User: Which surface of the target does this binder cover? The target is a helix-turn-helix protein domain from Gaiella occulta, and the binder is a 79-residue minibinder.
Target sequence: MCDNGLTMAEAARESGDEKLARLFAEFEGHVISPGGAAHLLGLSRKTIYTLCKRGELRAFRSDENADKYTPRWVYIPIVDIRDYAVKVGRPIADIEKWLGSSG
Starting binder sequence: GPPEEMSPREYRERMRELIEAMKEVAKRVILEARRQGISSDEELFELVRERILSIAPPGFIIEREQIEEILREALEELA

In silico complex, binder last:
Amino acid sequence: MCDNGLTMAEAARESGDEKLARLFAEFEGHVISPGGAAHLLGLSRKTIYTLCKRGELRAFRSDENADKYTPRWVYIPIVDIRDYAVKVGRPIADIEKWLGSSG
Amino acid sequence: GPPEEMSPREYRERMRELIEAMKEVAKRVILEARRQGISSDEELFELVRERILSIAPPGFIIEREQIEEILREALEELA
Repeated sequence: MCDNGLTMAEAARESGDEKLARLFAEFEGHVISPGGAAHLLGLSRKTIYTLCKRGELRAFRSDENADKYTPRWVYIPIVDIRDYAVKVGRPIADIEKWLGSSG
Repeated sequence: GPPEEMSPREYRERMRELIEAMKEVAKRVILEARRQGISSDEELFELVRERILSIAPPGFIIEREQIEEILREALEELA
């Protein structure tokens, strides 16, 4: 919900690029794409989607209808990546670097 | 300290806002490209992709299909 009644006037002065950058920054260090998760865990993207379906990794979606179709906008919390890696005994050093960069 | 965890509903709402912001950037790129005489879908795709990736943080991977969706929706909203 918008808390600022002057948001439209301020948006006219804030470029769309600046707003997009700010919104991306809110996700930086918190979530990763399935391709990034695959890289961090040394698994295929297909396996990452399977882990999401099984509930081993949370899958945050922009669209509630994902079960019928491959989700187009899926992101995974990095802490879930770390927790899964610990559970199955995979290296966590690169994952912890991602978490440390969120500060 | 670690970031505060968002609920699945909060993540979905913020992702929707991010997608809408990408569409707004795409619409500006399309309008600028049209003023320069660029109108082919492939050229518009590359310009939109380049602009969005230049803004996204390193490691935030955006798939080709996601850019195609953004472009398609932006073009529909401009029609």

Model: It covers a mostly nonpolar face with charged edges. At the center are target L20, L23, F24 and F27, extended by F60, W73 and Y75. Around them lie acidic D17, E26, E28 and E64, and basic R45 and R58. The binder's helix 1 crosses the center: its L18 packs against target L23, F24 and F27, and its M22 against L20, F24 and W73. The binder's I55, at the end of helix 2, also reaches L20 and F24, while its R51 pairs with target D17 and its E63 with target R45. Structures and outcomes alike are computed: each change in binding is a prediction, not a measurement.

User: Take that design as the parent. The first variant carries P3→T in the N-terminal loop, E17→I and M22→E in helix 1, and P57→V in the loop after helix 2. How does it fare?

Model: It ranks worse, so the parent stays. In the parent, binder M22 packs against target L20, F24 and W73, P3 against H30, and P57 against F24 and E28; E17 only grazes L23. The variant has no reliably predicted placement, so its new contacts can't be read. Putting a negative charge at 22, among nonpolar side chains, is a likely problem, but four substitutions came together and none can be singled out.

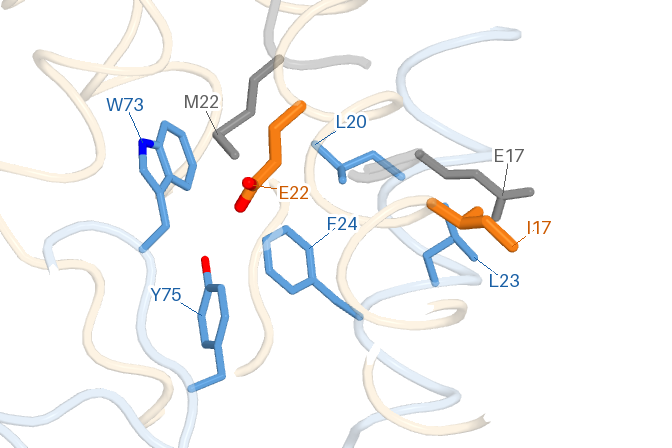
M22→E and E17→I near target L20, L23, F24, W73 and Y75, with the old side chains gray, the new ones orange and the target's residues blue. The close-ups each come from a single predicted structure, whose polar contacts are dashed; the description keeps to bonds found in a majority of the models.

User: What about A56→L, in the loop after helix 2, with E69→Q in helix 3?

Model: This variant is expected to be a weaker binder, and the parent is kept. The contacts don't show why. L56 still packs against target F24, as A56 did. Q69 even gains: E69 made only slight contact with target R72 and W73, whereas Q69 packs against T70 and P71 and hydrogen-bonds to W73.

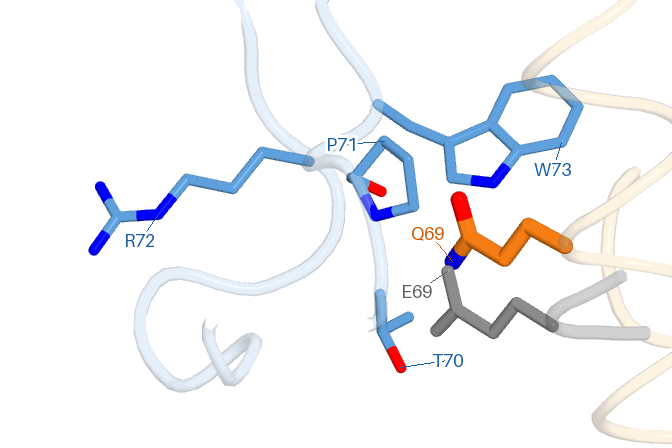
E69→Q near target T70, P71, R72 and W73.

User: Next, E17→W and V25→R in helix 1, E63→D in the loop before helix 3, and E65→K in helix 3.

Model: Affinity is expected to fall sharply; the parent is unchanged. Binder V25 packs against target G16 and L20, and E63 forms a salt bridge with target R45. E17 has little contact and E65 none that is steady. No dependable pose emerges for the variant. A charged R25 probably suits the nonpolar contact with L20 poorly, though the other three substitutions may share the blame.

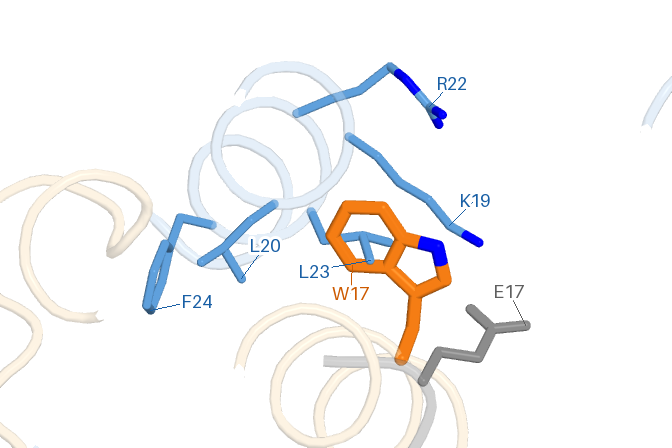
E17→W, laid onto the parent's pose, near target K19, L20, R22, L23 and F24.

User: Now three neighbors in helix 1, L18→P, I19→T and M22→A, plus E63→L in the loop.

Model: It ranks far worse than the parent, which stands. The parent's L18 packs against target L23, F24 and F27, I19 against W73, and M22 against L20, F24 and W73, while E63 pairs with R45. The variant's placement is too uncertain to show what replaces them. Proline inside a helix tends to disrupt it, so L18→P is a plausible cause, but the set doesn't isolate it.

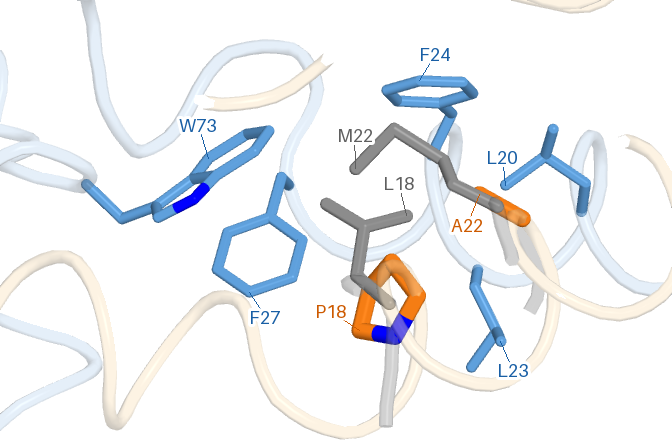
L18→P and M22→A, laid onto the parent's pose, near target L20, L23, F24, F27 and W73.

User: And a single substitution, I61→V, in the loop before helix 3?

Model: It makes essentially no difference to the predicted affinity, and the parent is retained. I61 lightly touches target S33, G36 and Y75. V61 packs against G35 and G36, and its backbone hydrogen-bonds to S33. Both side chains are nonpolar and similar in size, which may be why the swap is tolerated.

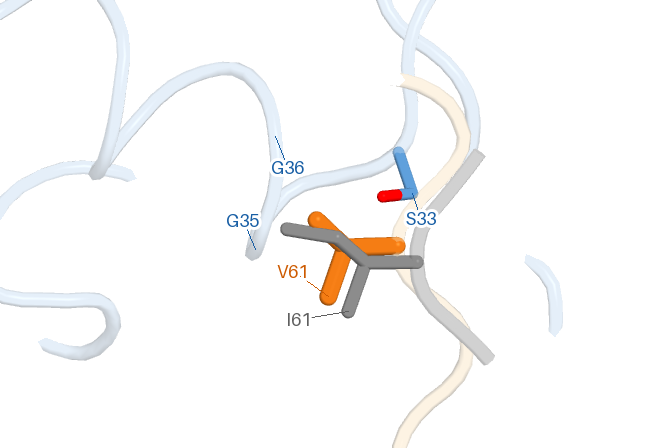
I61→V near target S33, G35 and G36.

User: Another single one: P57→N, in the loop after helix 2.

Model: This variant is expected to enhance affinity, and it becomes the new parent. P57 packs against target F24 and E28; N57 keeps only the E28 contact. Elsewhere, binder P3 now packs against target E26, and E4 hydrogen-bonds to H30 and, through its backbone, to R58. A polar side chain probably suits the spot beside charged E28.

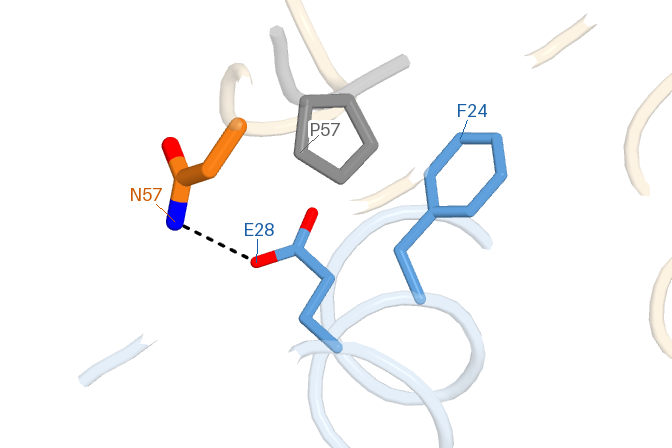
P57→N near target F24 and E28.

User: On that parent, try M15→L, L18→E and R28→D in helix 1, with I55→V at the end of helix 2.

Model: It ranks far worse, so N57 alone is carried forward. In the parent, M15 packs against target F27, S62 and Y75, L18 against L23, F24 and F27, and I55 against D17, L20, A21 and F24. R28 hydrogen-bonds to the backbone of target R13. None of the variant's own contacts can be trusted. A negative charge at 18, facing leucine and phenylalanine, is a likely burden, but not a proven sole cause.

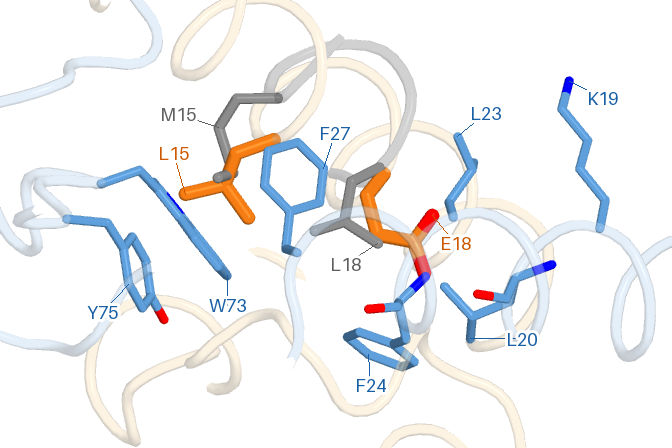
M15→L and L18→E, laid onto the parent's pose, near target K19, L20, L23, F24, F27, W73 and Y75.

User: How about Y11→F in helix 1 together with I55→W in helix 2?

Model: The pair ranks better and is carried forward as the new parent. Y11 packs against target F27, F60 and R61; F11 keeps those and adds V31 and Y75. W55 touches the same D17, L20, A21 and F24 as I55 did. Both new side chains are aromatic and nonpolar, which plausibly suits this surface, though the gain can't be divided between them. Binder P3 loses its contacts with E26, F27 and H30, while M6 gains F27 and H30.

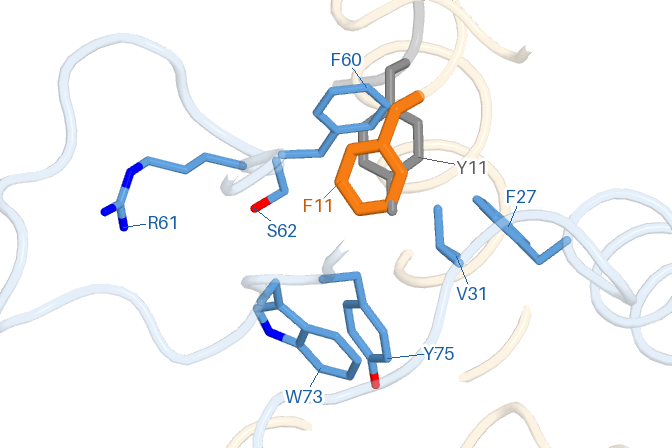
Y11→F near target F27, V31, F60, R61, S62, W73 and Y75.

User: Then R28→Y in helix 1, R51→T in helix 2, and A56→H and I62→A in the loops.

Model: A much weaker binder is expected, and the parent holds. R28 packs against target A12 and R13, while A56 and I62 both pack against F24. R51 now sits near target R13, a like charge, so losing its charge need not hurt by itself. Trimming I62 to alanine removes nonpolar bulk near F24, a possible contributor. With no settled pose and four substitutions, the cause stays open.

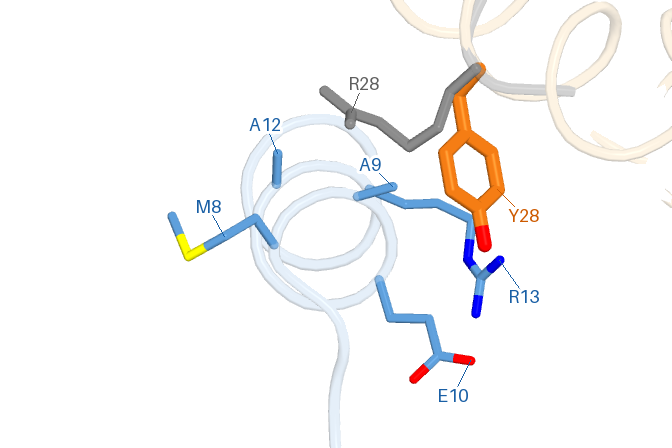
R28→Y, laid onto the parent's pose, near target M8, A9, E10, A12 and R13.

User: What do P8→L, F11→H, R12→L and E32→K do, all in helix 1?

Model: Together they are expected to reduce affinity greatly; the parent remains. P8 packs against target F60, F11 against F27, V31, F60, R61 and Y75, and R12 against S62, D63 and E64. E32 has no steady contact. R12→L gives up a positive charge beside two acidic residues, a reasonable suspect, but the variant's pose is unclear and the effects can't be separated.

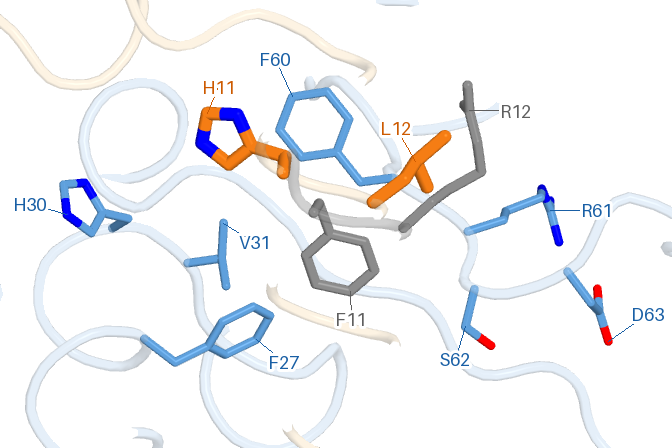
F11→H and R12→L near target F27, H30, V31, F60, R61, S62 and D63.

User: Two loop substitutions next: P2→L near the N-terminus and P58→R after helix 2.

Model: This one ranks worse, and the parent is kept. Both residues gain contacts: L2 packs against target H30, and the R58 side chain hydrogen-bonds to the backbone of L99. But others disappear: M6 with H30, F11 with V31, and N57 with the backbone of F24. Those losses may outweigh the gains; which substitution causes them is unclear.

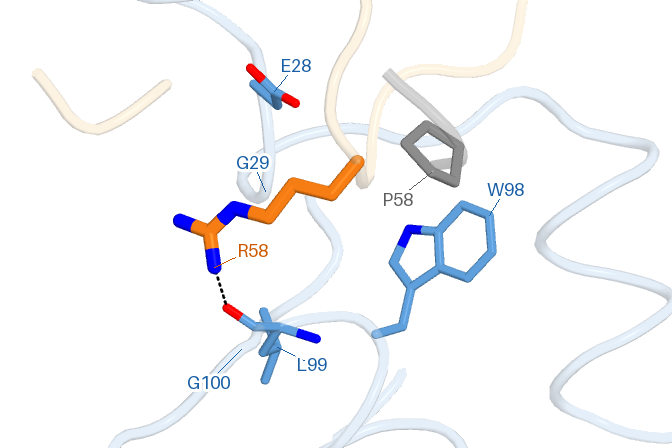
P58→R near target E28, G29, W98, L99 and G100.

User: P2→L again, this time with E73→Y in helix 3?

Model: The predicted affinity barely moves, so the parent stays. L2 now packs against target L99 and Y73 against Y69, where P2 and E73 had no steady contact. Binder Q66, however, loses its hydrogen bond to the backbone of target R72. Gains and losses may roughly cancel.

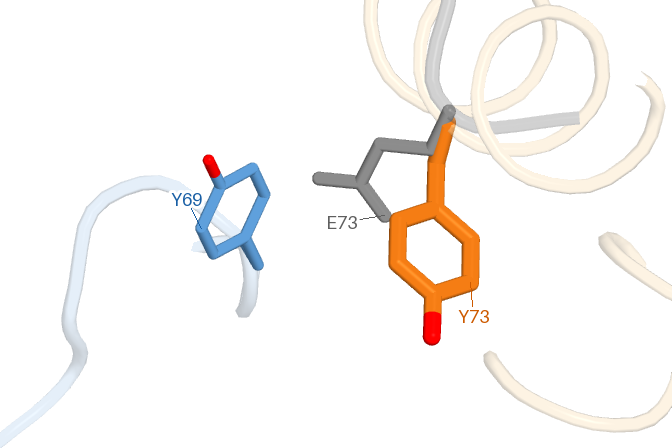
E73→Y near target Y69.

User: What if F11→R and M15→Y are made in helix 1?

Model: The variant ranks far worse, leaving the parent in place. F11 packs against target F27, V31, F60, R61 and Y75, and M15 against F27, S62, W73 and Y75. The replacements have no trustworthy placement. A positive charge at 11 would face aromatic residues and target R61, a like charge, which probably hurts; the share due to M15→Y is unknown.

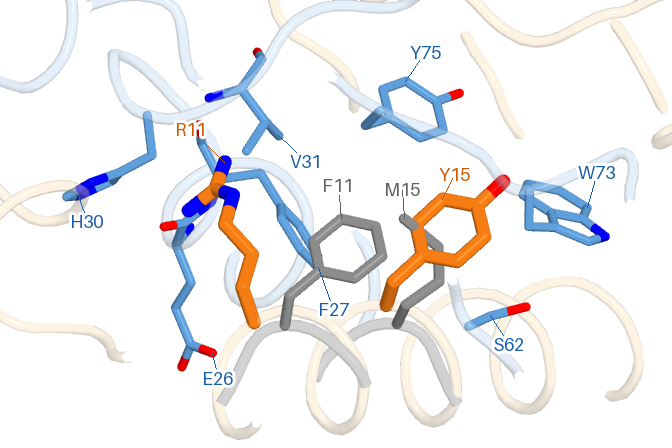
F11→R and M15→Y, laid onto the parent's pose, near target E26, F27, H30, V31, S62, W73 and Y75.

User: And E4→P alone, in the N-terminal loop?

Model: It ranks about level with the parent, which is not replaced. E4 scarcely meets target H30, whereas the backbone of P4 hydrogen-bonds to it. Since E4 contributed little contact, little was at stake in removing its charge.

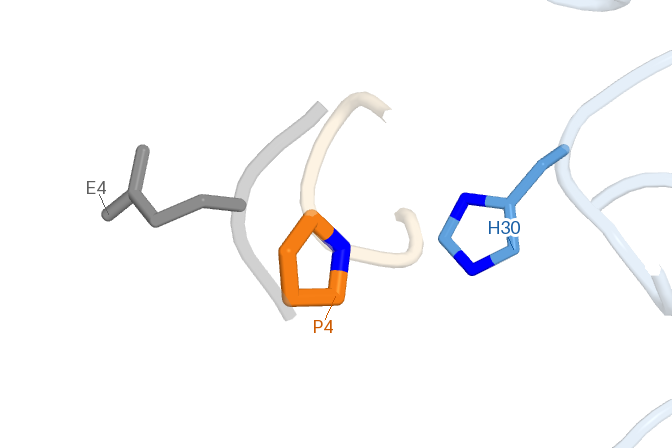
E4→P near target H30.

User: R12→Y in helix 1 with Q66→M in helix 3?

Model: A large loss of affinity is expected, and the parent stands. R12 packs against target S62, D63 and E64; Q66 packs against R72 and W73 and hydrogen-bonds to the backbone of R72. Neither replacement is placed with confidence. Y12 lacks the positive charge that suits D63 and E64, and M66 lacks the polar group, so either could matter.

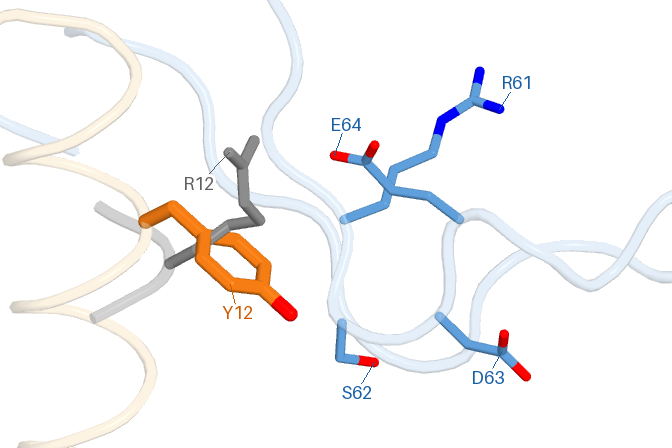
R12→Y near target R61, S62, D63 and E64.

User: Now four at once: E4→P and M6→S in the N-terminal loop, P58→R after helix 2, and E73→Y in helix 3.

Model: This combination is expected to be a stronger binder and becomes the new parent. P4 packs against target E26, F27 and H30. R58 packs against W98, and its backbone hydrogen-bonds to E28. Y73 packs against Y69 and P71. S6 gives up M6's contacts with F27 and H30, and binder E5 trades its salt bridge with target R58 for contacts with H30. The added packing may outweigh the losses, but the gain belongs to the set.

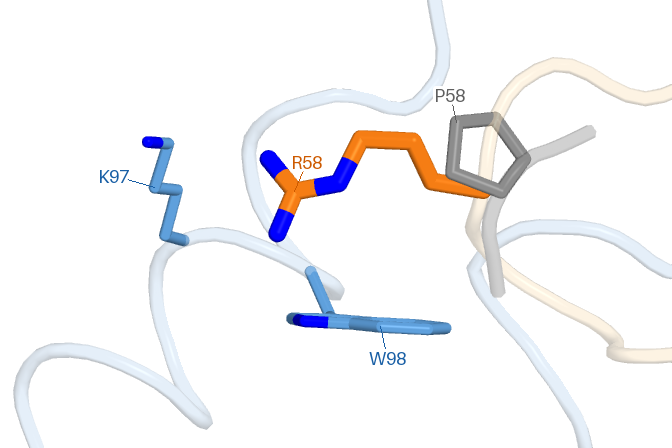
P58→R near target K97 and W98.

User: From there, P8→M in helix 1 and R58→I in the loop?

Model: It ranks far worse, and the parent is retained. M8 still packs against target F60, as P8 did. I58 loses both the packing on W98 and the backbone hydrogen bond to E28. Contacts from P3 and E5 to H30, and from P4 to F27, vanish too. The lost loop contacts may explain the drop, though the pair isn't separated.

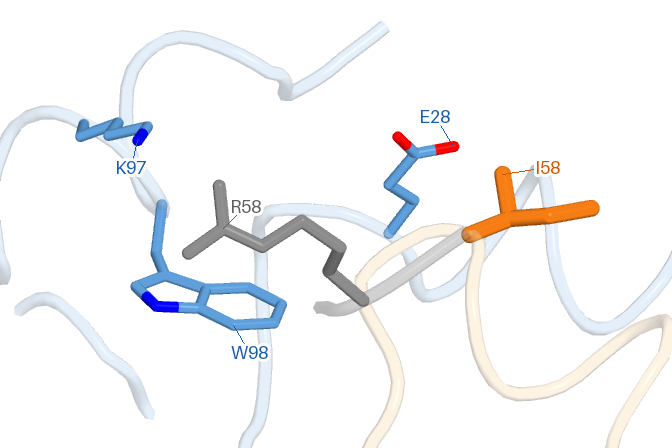
R58→I near target E28, K97 and W98.

User: Larger side chains, then: E5→W, F11→W, G59→R and Q66→F?

Model: Affinity is expected to drop steeply, so the parent stays. The binder shifts on the target. W11 loses F27 and R61 but gains A59 and P77; W5 packs against F27, H30 and V31. R59 even forms a salt bridge with target E28, while F66 keeps W73 but loses Q66's hydrogen bond to Y75. The extra bulk may force the shift, yet no single substitution can be blamed.

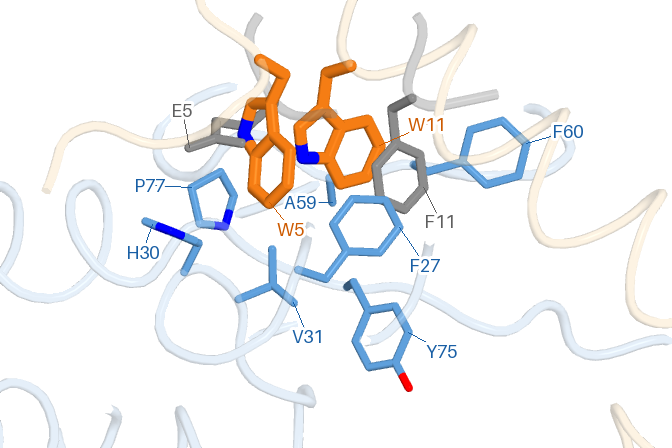
F11→W and E5→W near target F27, H30, V31, A59, F60, Y75 and P77.

User: And R58→Q by itself?

Model: No real change is predicted, and the parent is kept. Q58 retains the backbone hydrogen bond to target E28 but loses the packing on W98. That packing therefore seems to add little on its own.

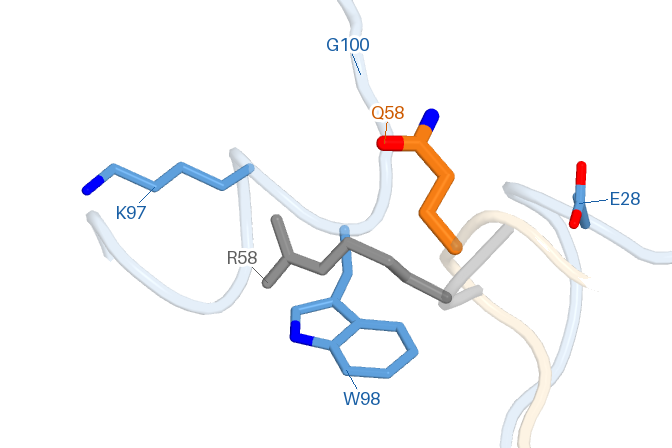
R58→Q near target E28, K97, W98 and G100.

User: Which design is best overall, then, and what does this target want from a binder?

Model: The best is the parent carrying E4→P, M6→S, Y11→F, I55→W, P57→N, P58→R and E73→Y. It is predicted to rank far better than the starting design; whether it really binds is unknown.
Final binder sequence: GPPPESSPREFRERMRELIEAMKEVAKRVILEARRQGISSDEELFELVRERILSWANRGFIIEREQIEEILRYALEELA

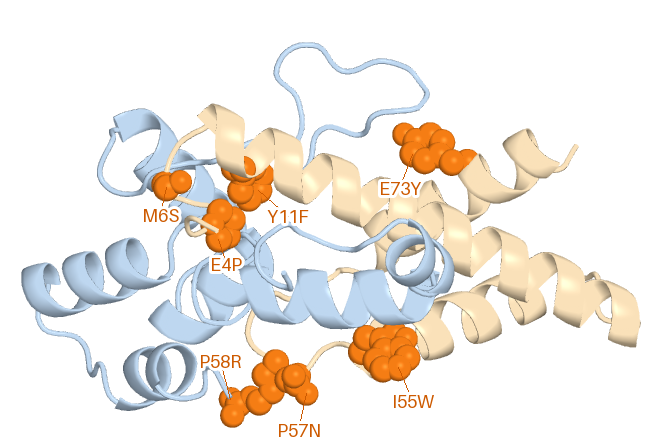
The whole final complex, with the target pale blue, the binder pale orange, and the side chains that differ from the start shown as orange spheres.

The predictions favor a nonpolar helix 1 across target L20, L23, F24, F27 and W73: L18, M22 and V25 carry it, and every set placing a charge at one of them ranks worse. Position 11 favors phenylalanine, near target F27, F60 and Y75; histidine, arginine and tryptophan appear only in sets that fare far worse. Position 55 favors a large nonpolar side chain, with tryptophan part of a winning pair.

At the edges, charge and polarity should match. R12 suits acidic D63 and E64, and E63 suits R45; sets replacing either rank far worse. Q66, beside W73 and Y75, is also best left alone, on similar evidence. N57, near E28, is the clearest single gain. Position 58 accepts arginine or glutamine, while isoleucine appears only in a losing pair. Positions 4 and 61 tolerate the single changes tried.

What to avoid, as far as these predictions go, is charge against the nonpolar center, proline within helix 1 at L18, and several bulky replacements at once. Most of these warnings come from combined substitutions, so they are leanings rather than rules.